The target is an EthD domain-containing protein from Apiospora.

Target sequence: MPAVAFAAYPKGAQMNLEYYQTKHVPWVFGLWQPYAKAYRLLQGGADSPYEVIIEIDLDHADDLAKANAQLTPEQAQAMQDDLANYSQKPPVFWVTDVVKTGSNSSTA

Starting nanobody, numbered sequentially along the chain: QLQLVESGGGLVQAGGSMRLSCAASGSILFSYLGWHRQAPGKQRELVAAINWDGTELDDSVKGRFTISRDNTKNTVYLQMNSLKVEDTAVYYCARKNVYFPLATYWGQGTQVTVSS

A model of the two together, with the target as the first chain:
Amino acid sequence: MPAVAFAAYPKGAQMNLEYYQTKHVPWVFGLWQPYAKAYRLLQGGADSPYEVIIEIDLDHADDLAKANAQLTPEQAQAMQDDLANYSQKPPVFWVTDVVKTGSNSSTA
Amino acid sequence: QLQLVESGGGLVQAGGSMRLSCAASGSILFSYLGWHRQAPGKQRELVAAINWDGTELDDSVKGRFTISRDNTKNTVYLQMNSLKVEDTAVYYCARKNVYFPLATYWGQGTQVTVSS
Repeated sequence: MPAVAFAAYPKGAQMNLEYYQTKHVPWVFGLWQPYAKAYRLLQGGADSPYEVIIEIDLDHADDLAKANAQLTPEQAQAMQDDLANYSQKPPVFWVTDVVKTGSNSSTA
Repeated sequence: QLQLVESGGGLVQAGGSMRLSCAASGSILFSYLGWHRQAPGKQRELVAAINWDGTELDDSVKGRFTISRDNTKNTVYLQMNSLKVEDTAVYYCARKNVYFPLATYWGQGTQVTVSS
């Protein structure tokens, strides 16, 4: 069953978004191969409780755990340590199953 | 290495004090760290936890135990005062990093024995 992993940074994280999207995300996405398939980087609006959200597409819900299990201890620590280079607050992580996908068709 | 090295356990008389230390191999700045204990024949239970925003203590140790950290030494401490025989257990340091929320990294454990 396809899945999506989320990392959500709360309001007040004061993120260095240029660093995050040009340095941190490409690096981590590469380390998570072959399990991480695609991502969407989302910026929250005024009413959002989150400043930034990233969605990561997976083939299976347990693929994030597999992606992390292939890392060396040094790689895992480096990923954790890099948080301070772009954020004042840590993210919340979770994974969901994709149970249905729909779209709106103008031909109907 | 993502290692946790515990120290400070041993034998102490009831009413005494002891400090446990847990040294981590990397930055603890955005880590959740905690002390758990397991007495013989009982399930492992959370005793105290600390993260970037604050601390939490189990009700059975409030007023007697304090958890603290030194970010420059990447070390978490459990100060145990007014120790009771029922505090006798193996104490484990545990770490969760925000990037790996499904993984808990455990220390080897240190024995605390409180004699009457």

All structures and binding outcomes here come from a predictive model, and none has been measured.

## Mutant 1

The nanobody receives Ser27Thr and Ser31Thr in CDR1 and Pro101Met in CDR3. Ser27 grazes target Gln77 and Asp81, Ser31 grazes target Gln80, and Pro101 has no steady partner. Predicted affinity turns out about unchanged, so the starting sequence remains the working design. Thr27 rests against target Asp81, but binder Phe100 loses most of its packing, which may offset any gain.

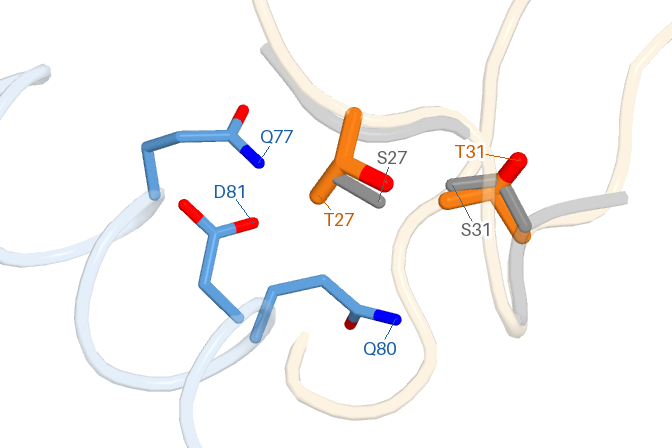
Ser27Thr and Ser31Thr, with old side chains in gray and new ones in orange, beside target Gln77, Gln80 and Asp81 in blue. Each close-up shows one of several predicted models, with close polar atoms joined by dashes; the text counts only contacts that most of the models share.

## Mutant 2

Trp52Arg replaces a CDR2 ring lying against target Pro90. Tyr99Phe removes the hydroxyl from a CDR3 residue that hydrogen-bonds to target His24 and Tyr86. Judged against the working design, the modelled hold is looser. No reliable pose emerges, so contacts cannot show which replacement is responsible.

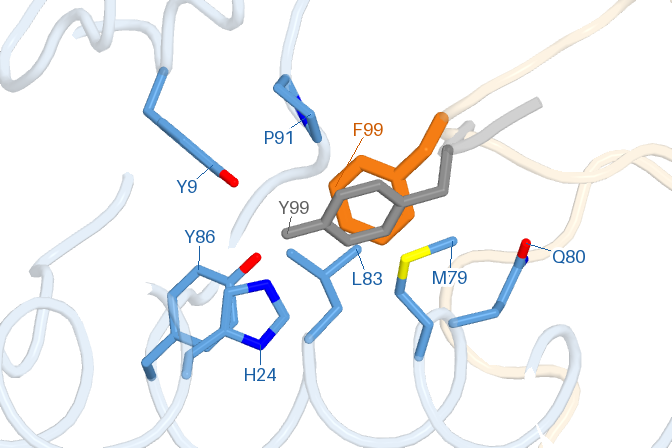
Tyr99Phe among target His24, Met79, Leu83 and Tyr86.

## Mutant 3

Tyr99Leu comes with Leu102Glu. Besides its hydrogen bonds, Tyr99 touches target Trp32, Met79, Leu83 and Phe93, while Leu102 makes no lasting contact. The predicted interface is far more stable, and this becomes the working design.

Leu99 nestles among target Met79, Leu83, Pro91 and Phe93, with a backbone hydrogen bond to Gln80. This largely hydrophobic pocket may prefer a nonpolar occupant, since burying a hydroxyl means stripping away its water. Glu102 finds no steady partner, but its contribution cannot be separated.

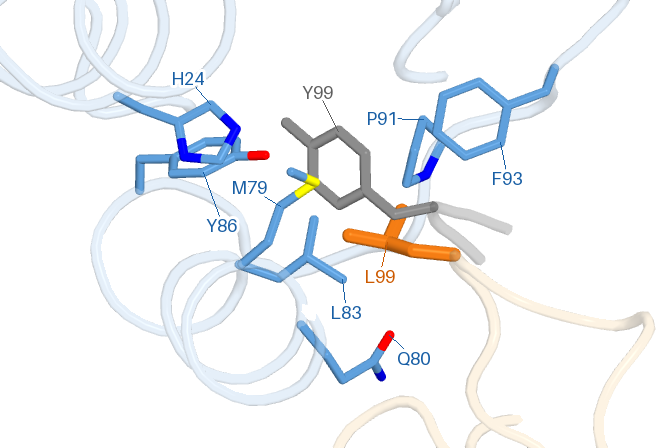
Tyr99Leu among target His24, Met79, Leu83 and Phe93.

## Mutant 4

Asn97Phe, Leu99Phe and Phe100Gln rework CDR3. Asn97 touches target Gln80, Leu99 occupies the pocket, and Phe100 lies against target Asn68, Leu71, Ala76 and Met79. The prediction is an affinity gain, and all three replacements enter the working design.

Phe97 spreads over Ala76, Gln77 and Gln80 on a target helix, Phe99 reaches target Trp32, and Gln100 hydrogen-bonds to target Asn68. Binder Arg95 also gains a hydrogen bond to target Gln77. Broader packing and better polar pairing probably share the credit.

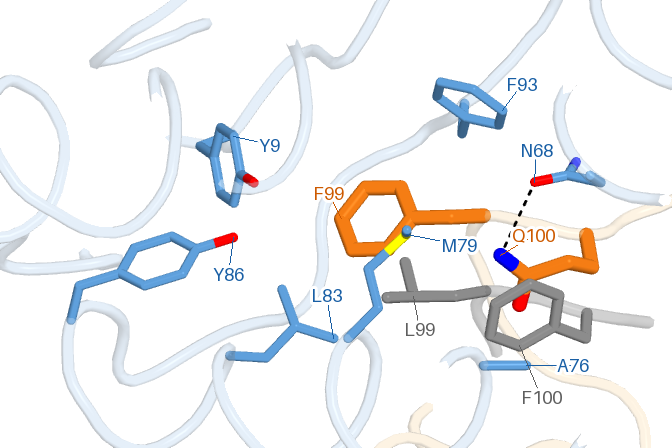
Leu99Phe and Phe100Gln with target Asn68, Met79, Leu83 and Phe93.

## Mutant 5

Phe99Val changes the pocket residue, while Gln100Ile and Glu102Trp replace two side chains that now hydrogen-bond to target Asn68. The complex is expected to be far looser than with the working design. Val99 touches only target Met79 and Gln80, and neither Ile100 nor Trp102 bonds to Asn68. An underfilled pocket and lost polar pairing are both plausible causes.

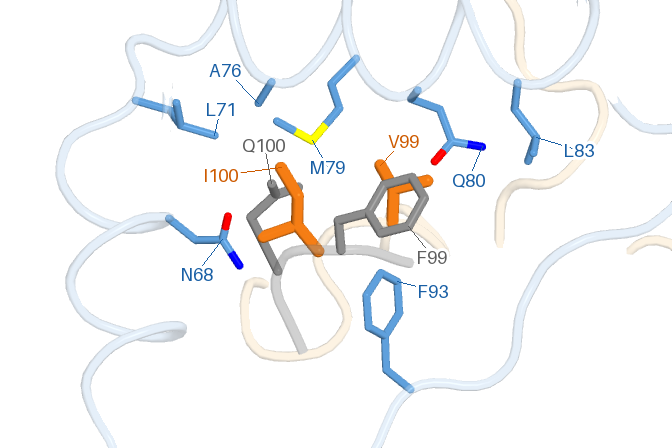
Phe99Val and Gln100Ile with target Asn68, Ala76, Met79 and Gln80.

## Mutant 6

Gly26Leu adds a side chain where CDR1 skims target Gln77, and Phe99Ser removes the ring from the pocket. The computed verdict for binding is severe impairment. The model cannot place the nanobody with confidence, though serine is presumably too small and polar to stand in for phenylalanine here.

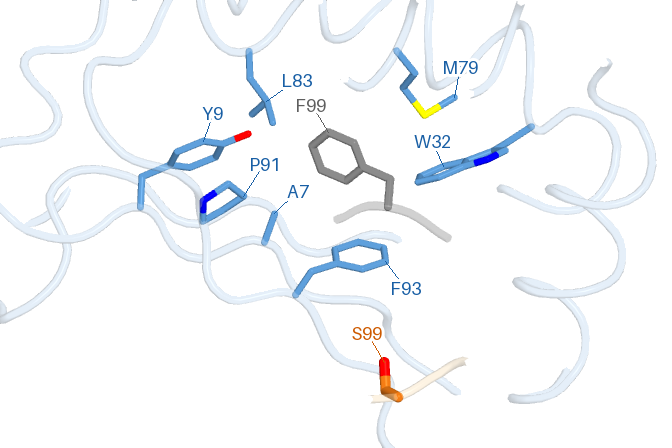
Phe99Ser, laid onto the working design's pose, among target Trp32, Met79, Leu83 and Phe93.

## Mutant 7

Tyr32Arg and Lys96Arg alter residues without steady target contacts, while Phe97Ile replaces the ring on the target helix. Predicted affinity turns out lower. Ile97 keeps target Ala76 and Gln80 but misses Gln77, and binder Phe99 trades target Trp32 and Pro91 for His24 and Gln80. Neither arginine engages the target. The ring at 97 may help seat the whole loop.

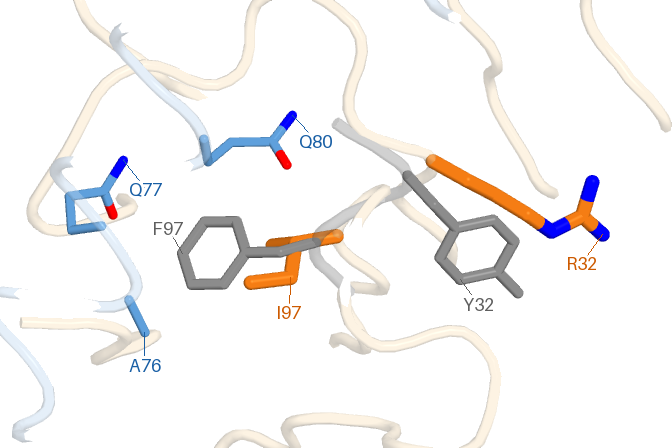
Phe97Ile and Tyr32Arg with target Ala76, Gln77 and Gln80.

## Mutant 8

Ser27Tyr and Ser31Gln enlarge two residues that brush the target helix, and Trp52Thr removes the ring on target Pro90. Against the working design, the modelled hold is much looser. Tyr27 gains contact with target Asp81 and Ala84, and Gln31 with target Gln80, but Thr52 has no steady partner and binder Arg95 loses its hydrogen bond. Together with mutant 2, this suggests that Trp52 matters, although neither isolates it.

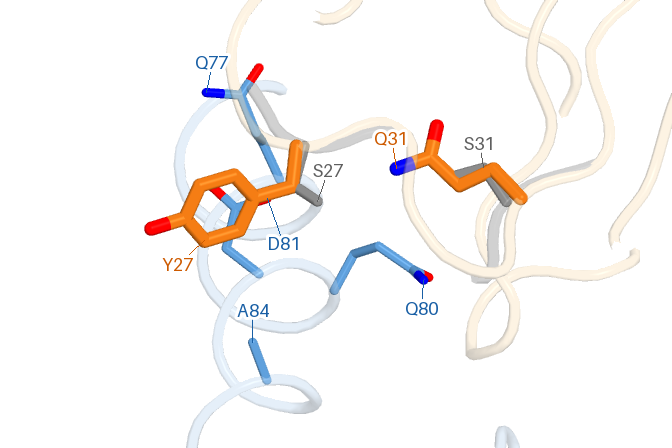
Ser27Tyr and Ser31Gln beside target Gln80, Asp81 and Ala84.

## Mutant 9

Lys96Arg, at a position with no steady contact, joins Phe97Leu on the target helix and Glu102Asp, where glutamate touches target Ala65 and Asn68. The interface is predicted to be less stable. Leu97 misses target Gln77, Asp102 disengages, and binder Gln100 loses its bond to Asn68. Aspartate keeps the charge but is one carbon shorter, so reach may matter here.

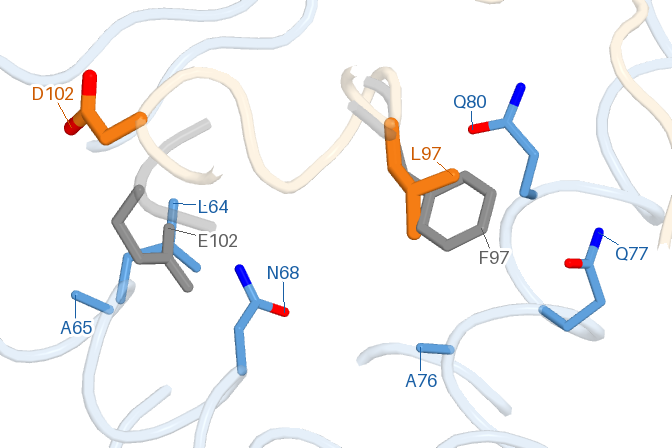
Phe97Leu and Glu102Asp with target Ala65, Asn68, Ala76 and Gln77.

## Mutant 10

Ser27Lys changes a residue lightly touching target Gln77 and Asp81, and Phe99Leu returns leucine to the pocket. The result is a predicted affinity loss. Lys27 makes a backbone hydrogen bond to target Asp81, but Leu99 touches only target Met79 and Leu83. Although leucine is part of the gain in mutant 3, phenylalanine seems to fill the pocket better in the present loop.

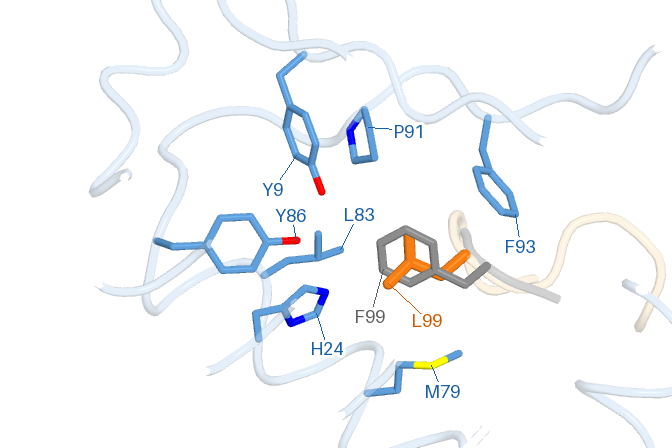
Phe99Leu among target Met79, Leu83, Pro91 and Phe93.

## Mutant 11

Phe97Trp enlarges the ring on the target helix, alongside Leu29Tyr and Tyr105Phe. Leu29 grazes target Ala84, and Tyr105 grazes target Pro73 and Ala76. The complex is expected to be far looser. Trp97 reaches more widely and hydrogen-bonds to target Gln80, yet binder Phe99 and Gln100 each lose some packing, and Tyr29 and Phe105 make no steady contact. The bulky indole may displace its neighbors.

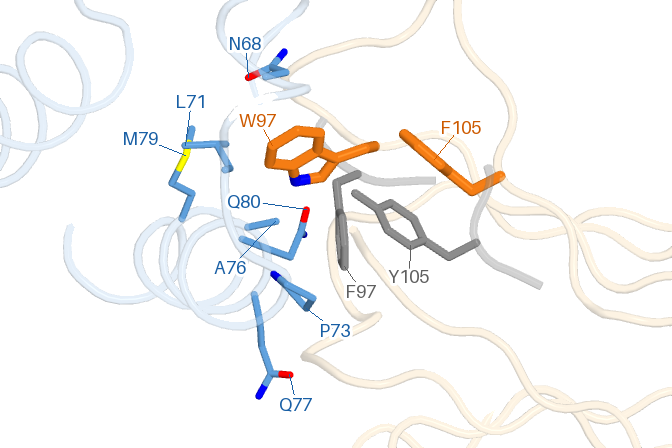
Phe97Trp and Tyr105Phe with target Asn68, Pro73, Ala76 and Gln80.

## Mutant 12

Leu29Arg puts a charge near target Ala84, and Gln100Glu changes an amide that bonds to target Asn68 and touches Ala76. The computed verdict is impaired binding. Arg29 remains peripheral, while Glu100 touches Asn68 without a hydrogen bond. Glutamate has nearly glutamine's shape but lacks its side-chain donor, which may explain the loss.

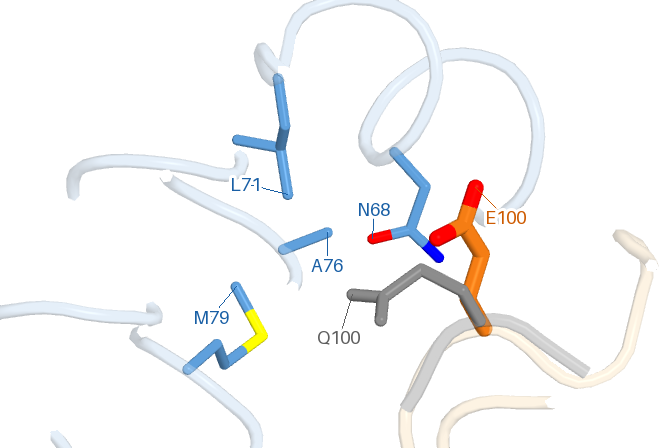
Gln100Glu beside target Asn68, Leu71 and Ala76.

## Mutant 13

Leu29Arg now accompanies Phe97Leu and Gln100Lys, changing the residues beside target Ala84, Gln80 and Asn68 respectively. Predicted affinity turns out much lower. Arg29 hydrogen-bonds to target Gln80 and Gln88, and Lys100 to the target backbone at Asn68, Ala69 and Leu71. However, Leu97 misses Gln80, and binder Phe99 loses target Trp32 and its backbone bond to Asn68. The new polar contacts apparently cannot make up for poorer packing.

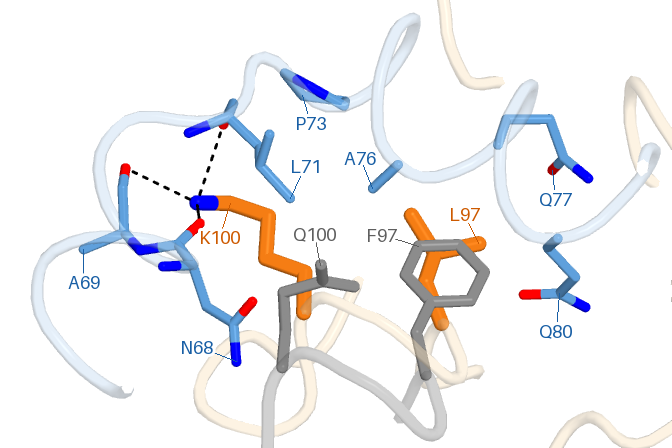
Gln100Lys and Phe97Leu with target Asn68, Ala69, Leu71 and Ala76.

## Mutant 14

Phe30Ile replaces a CDR1 ring lying against target Leu83, Ala84, Gln88, Lys89 and Pro90. Arg95Ser removes the side chain bonded to target Gln77. The modelled hold is far looser than the working design's. No dependable pose results, and either shortened side chain could be the cause.

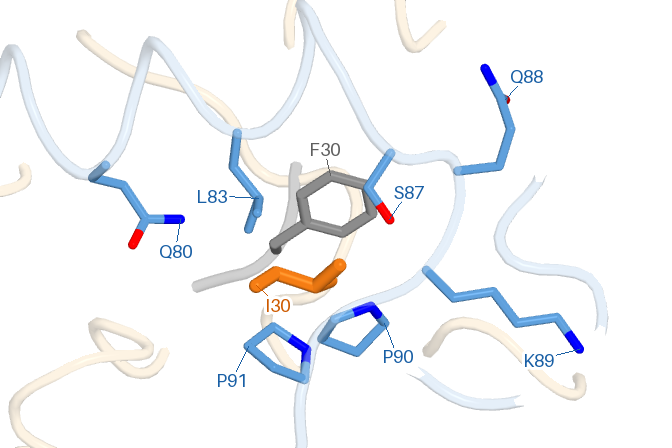
Phe30Ile beside target Leu83, Gln88, Lys89 and Pro90.

## Mutant 15

Phe97Arg replaces the ring on the target helix, Gln100Leu a partner of target Asn68, and Ala103Lys a residue with no steady contact. The predicted interface is much less stable. The pose is too uncertain to read contacts from, but losing both the ring and the amide while adding two positive charges may suit this surface poorly.

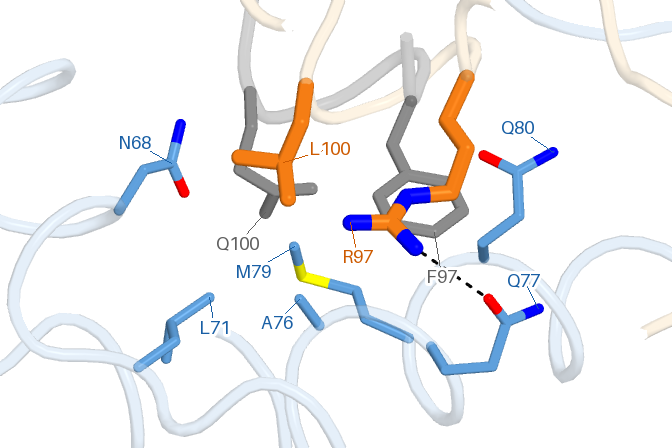
Phe97Arg and Gln100Leu with target Asn68, Ala76, Gln77 and Gln80.

## Mutant 16

Leu29Ile alters a light contact with target Ala84, and Phe30Trp enlarges the ring between target Leu83 and Pro90. The prediction is an affinity loss. Trp30 gains a backbone hydrogen bond to target Gln80 but gives up Ala84 and Gln88. Ile29 has no steady partner, and binder Phe99 loses target Trp32. The larger ring may shift how the nanobody sits.

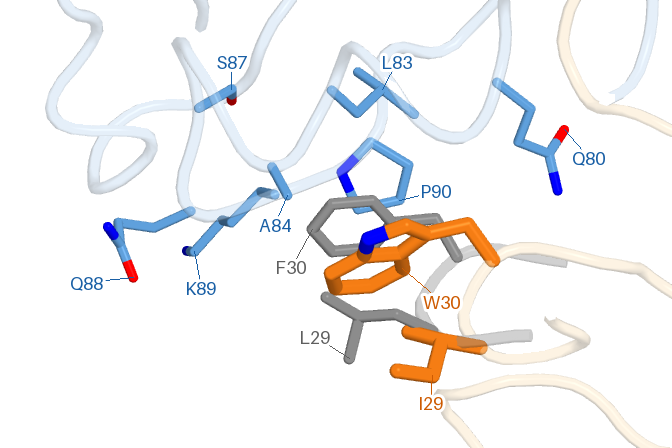
Phe30Trp and Leu29Ile with target Leu83, Ala84, Gln88 and Pro90.

## Mutant 17

Gly26Asn and Ser27Gln add amides where CDR1 skims target Gln77 and Asp81. The complex is expected to be about as tight as before, and the working design stays. Both new residues hydrogen-bond to Asp81, but binder Leu2 and Arg95 let go of Gln77, so the changes may cancel.

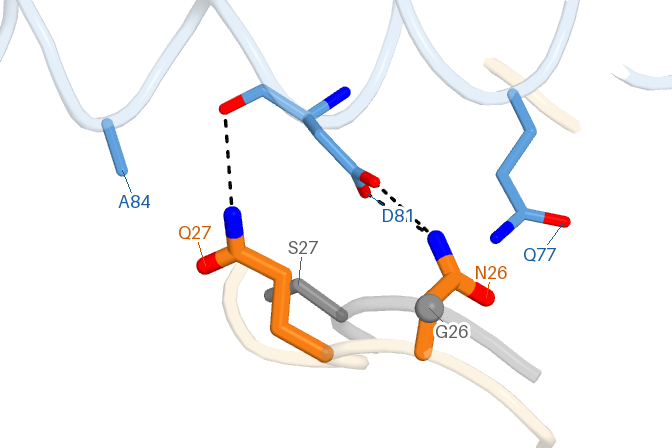
Ser27Gln and Gly26Asn beside target Gln77, Asp81 and Ala84.

## Mutant 18

Gly26Val and Tyr105Phe alter glancing contacts with the target helix. Val98Pro replaces a residue that touches target Leu83 and Pro91 and makes a backbone hydrogen bond to Gln80. The computed verdict is severe impairment, with no trustworthy pose. Proline lacks a backbone NH and restricts loop shape, making it the likeliest culprit, though it is not tested alone.

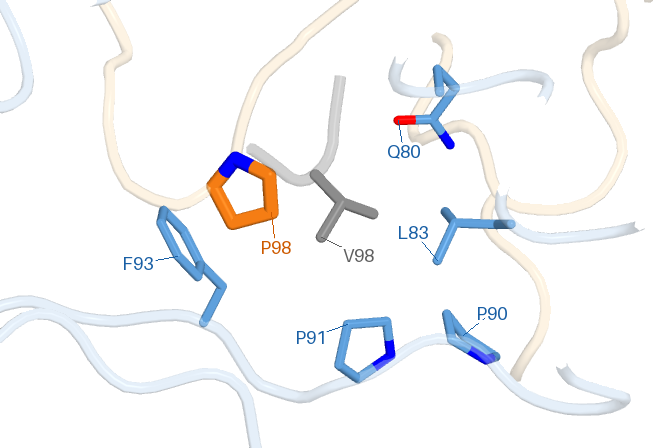
Val98Pro, laid onto the working design's pose, beside target Gln80, Leu83 and Pro91.

## Mutant 19

Ser31Ala trims a residue grazing target Gln80, and Phe97Met swaps the ring on the target helix for a flexible chain. Predicted affinity turns out far lower. Ala31 still grazes Gln80, but Met97 misses target Ala76. Binder Phe99 loses target Trp32, and binder Gln100 its hydrogen bond, again suggesting that Phe97 steadies CDR3.

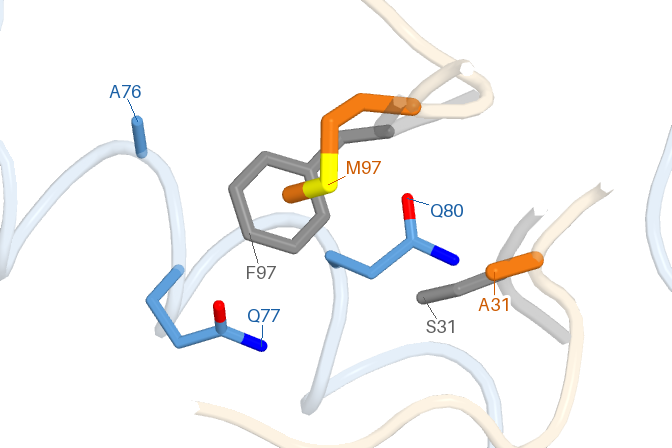
Phe97Met and Ser31Ala with target Ala76, Gln77 and Gln80.

## What the predictions favor

The best design overall is mutant 4, predicted to bind far better than the start. It carries Asn97Phe, Tyr99Phe, Phe100Gln and Leu102Glu.

Final sequence: QLQLVESGGGLVQAGGSMRLSCAASGSILFSYLGWHRQAPGKQRELVAAINWDGTELDDSVKGRFTISRDNTKNTVYLQMNSLKVEDTAVYYCARKFVFQPEATYWGQGTQVTVSS

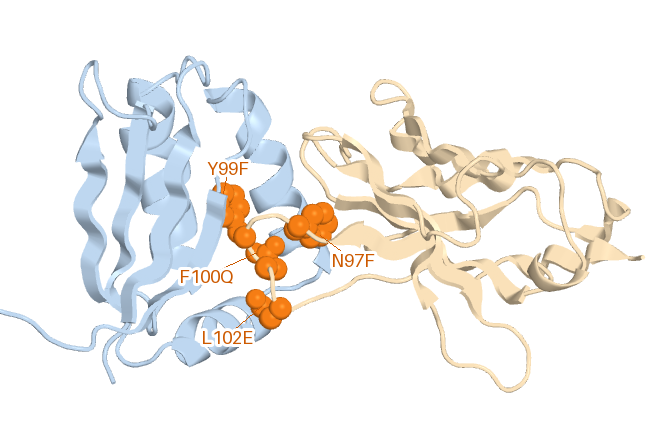
The final complex, with the target pale blue, the binder pale orange and side chains that differ from the start as orange spheres.

Every mutant combines replacements, so preferences at single positions are inferred. The predictions favor three binder phenylalanines: Phe99 in the target pocket of Trp32, Met79, Leu83, Pro91 and Phe93; Phe97 across target Ala76, Gln77 and Gln80; and Phe30 against target Leu83 and the Gln88 to Pro90 loop. They also favor keeping binder Trp52 on target Pro90, and binder Val98 with its backbone bond to target Gln80.

Around this core, they favor polar side chains with enough reach to hydrogen-bond: binder Gln100 and Glu102 for target Asn68, and binder Arg95 for target Gln77. Extra contacts from binder positions 26, 27, 29 and 31 bring no predicted gain in the combinations tried. The changes to avoid are smaller side chains at 99, aliphatic or charged ones at 97, tryptophan at 30 or 97, proline at 98, and loss of the amide at 100.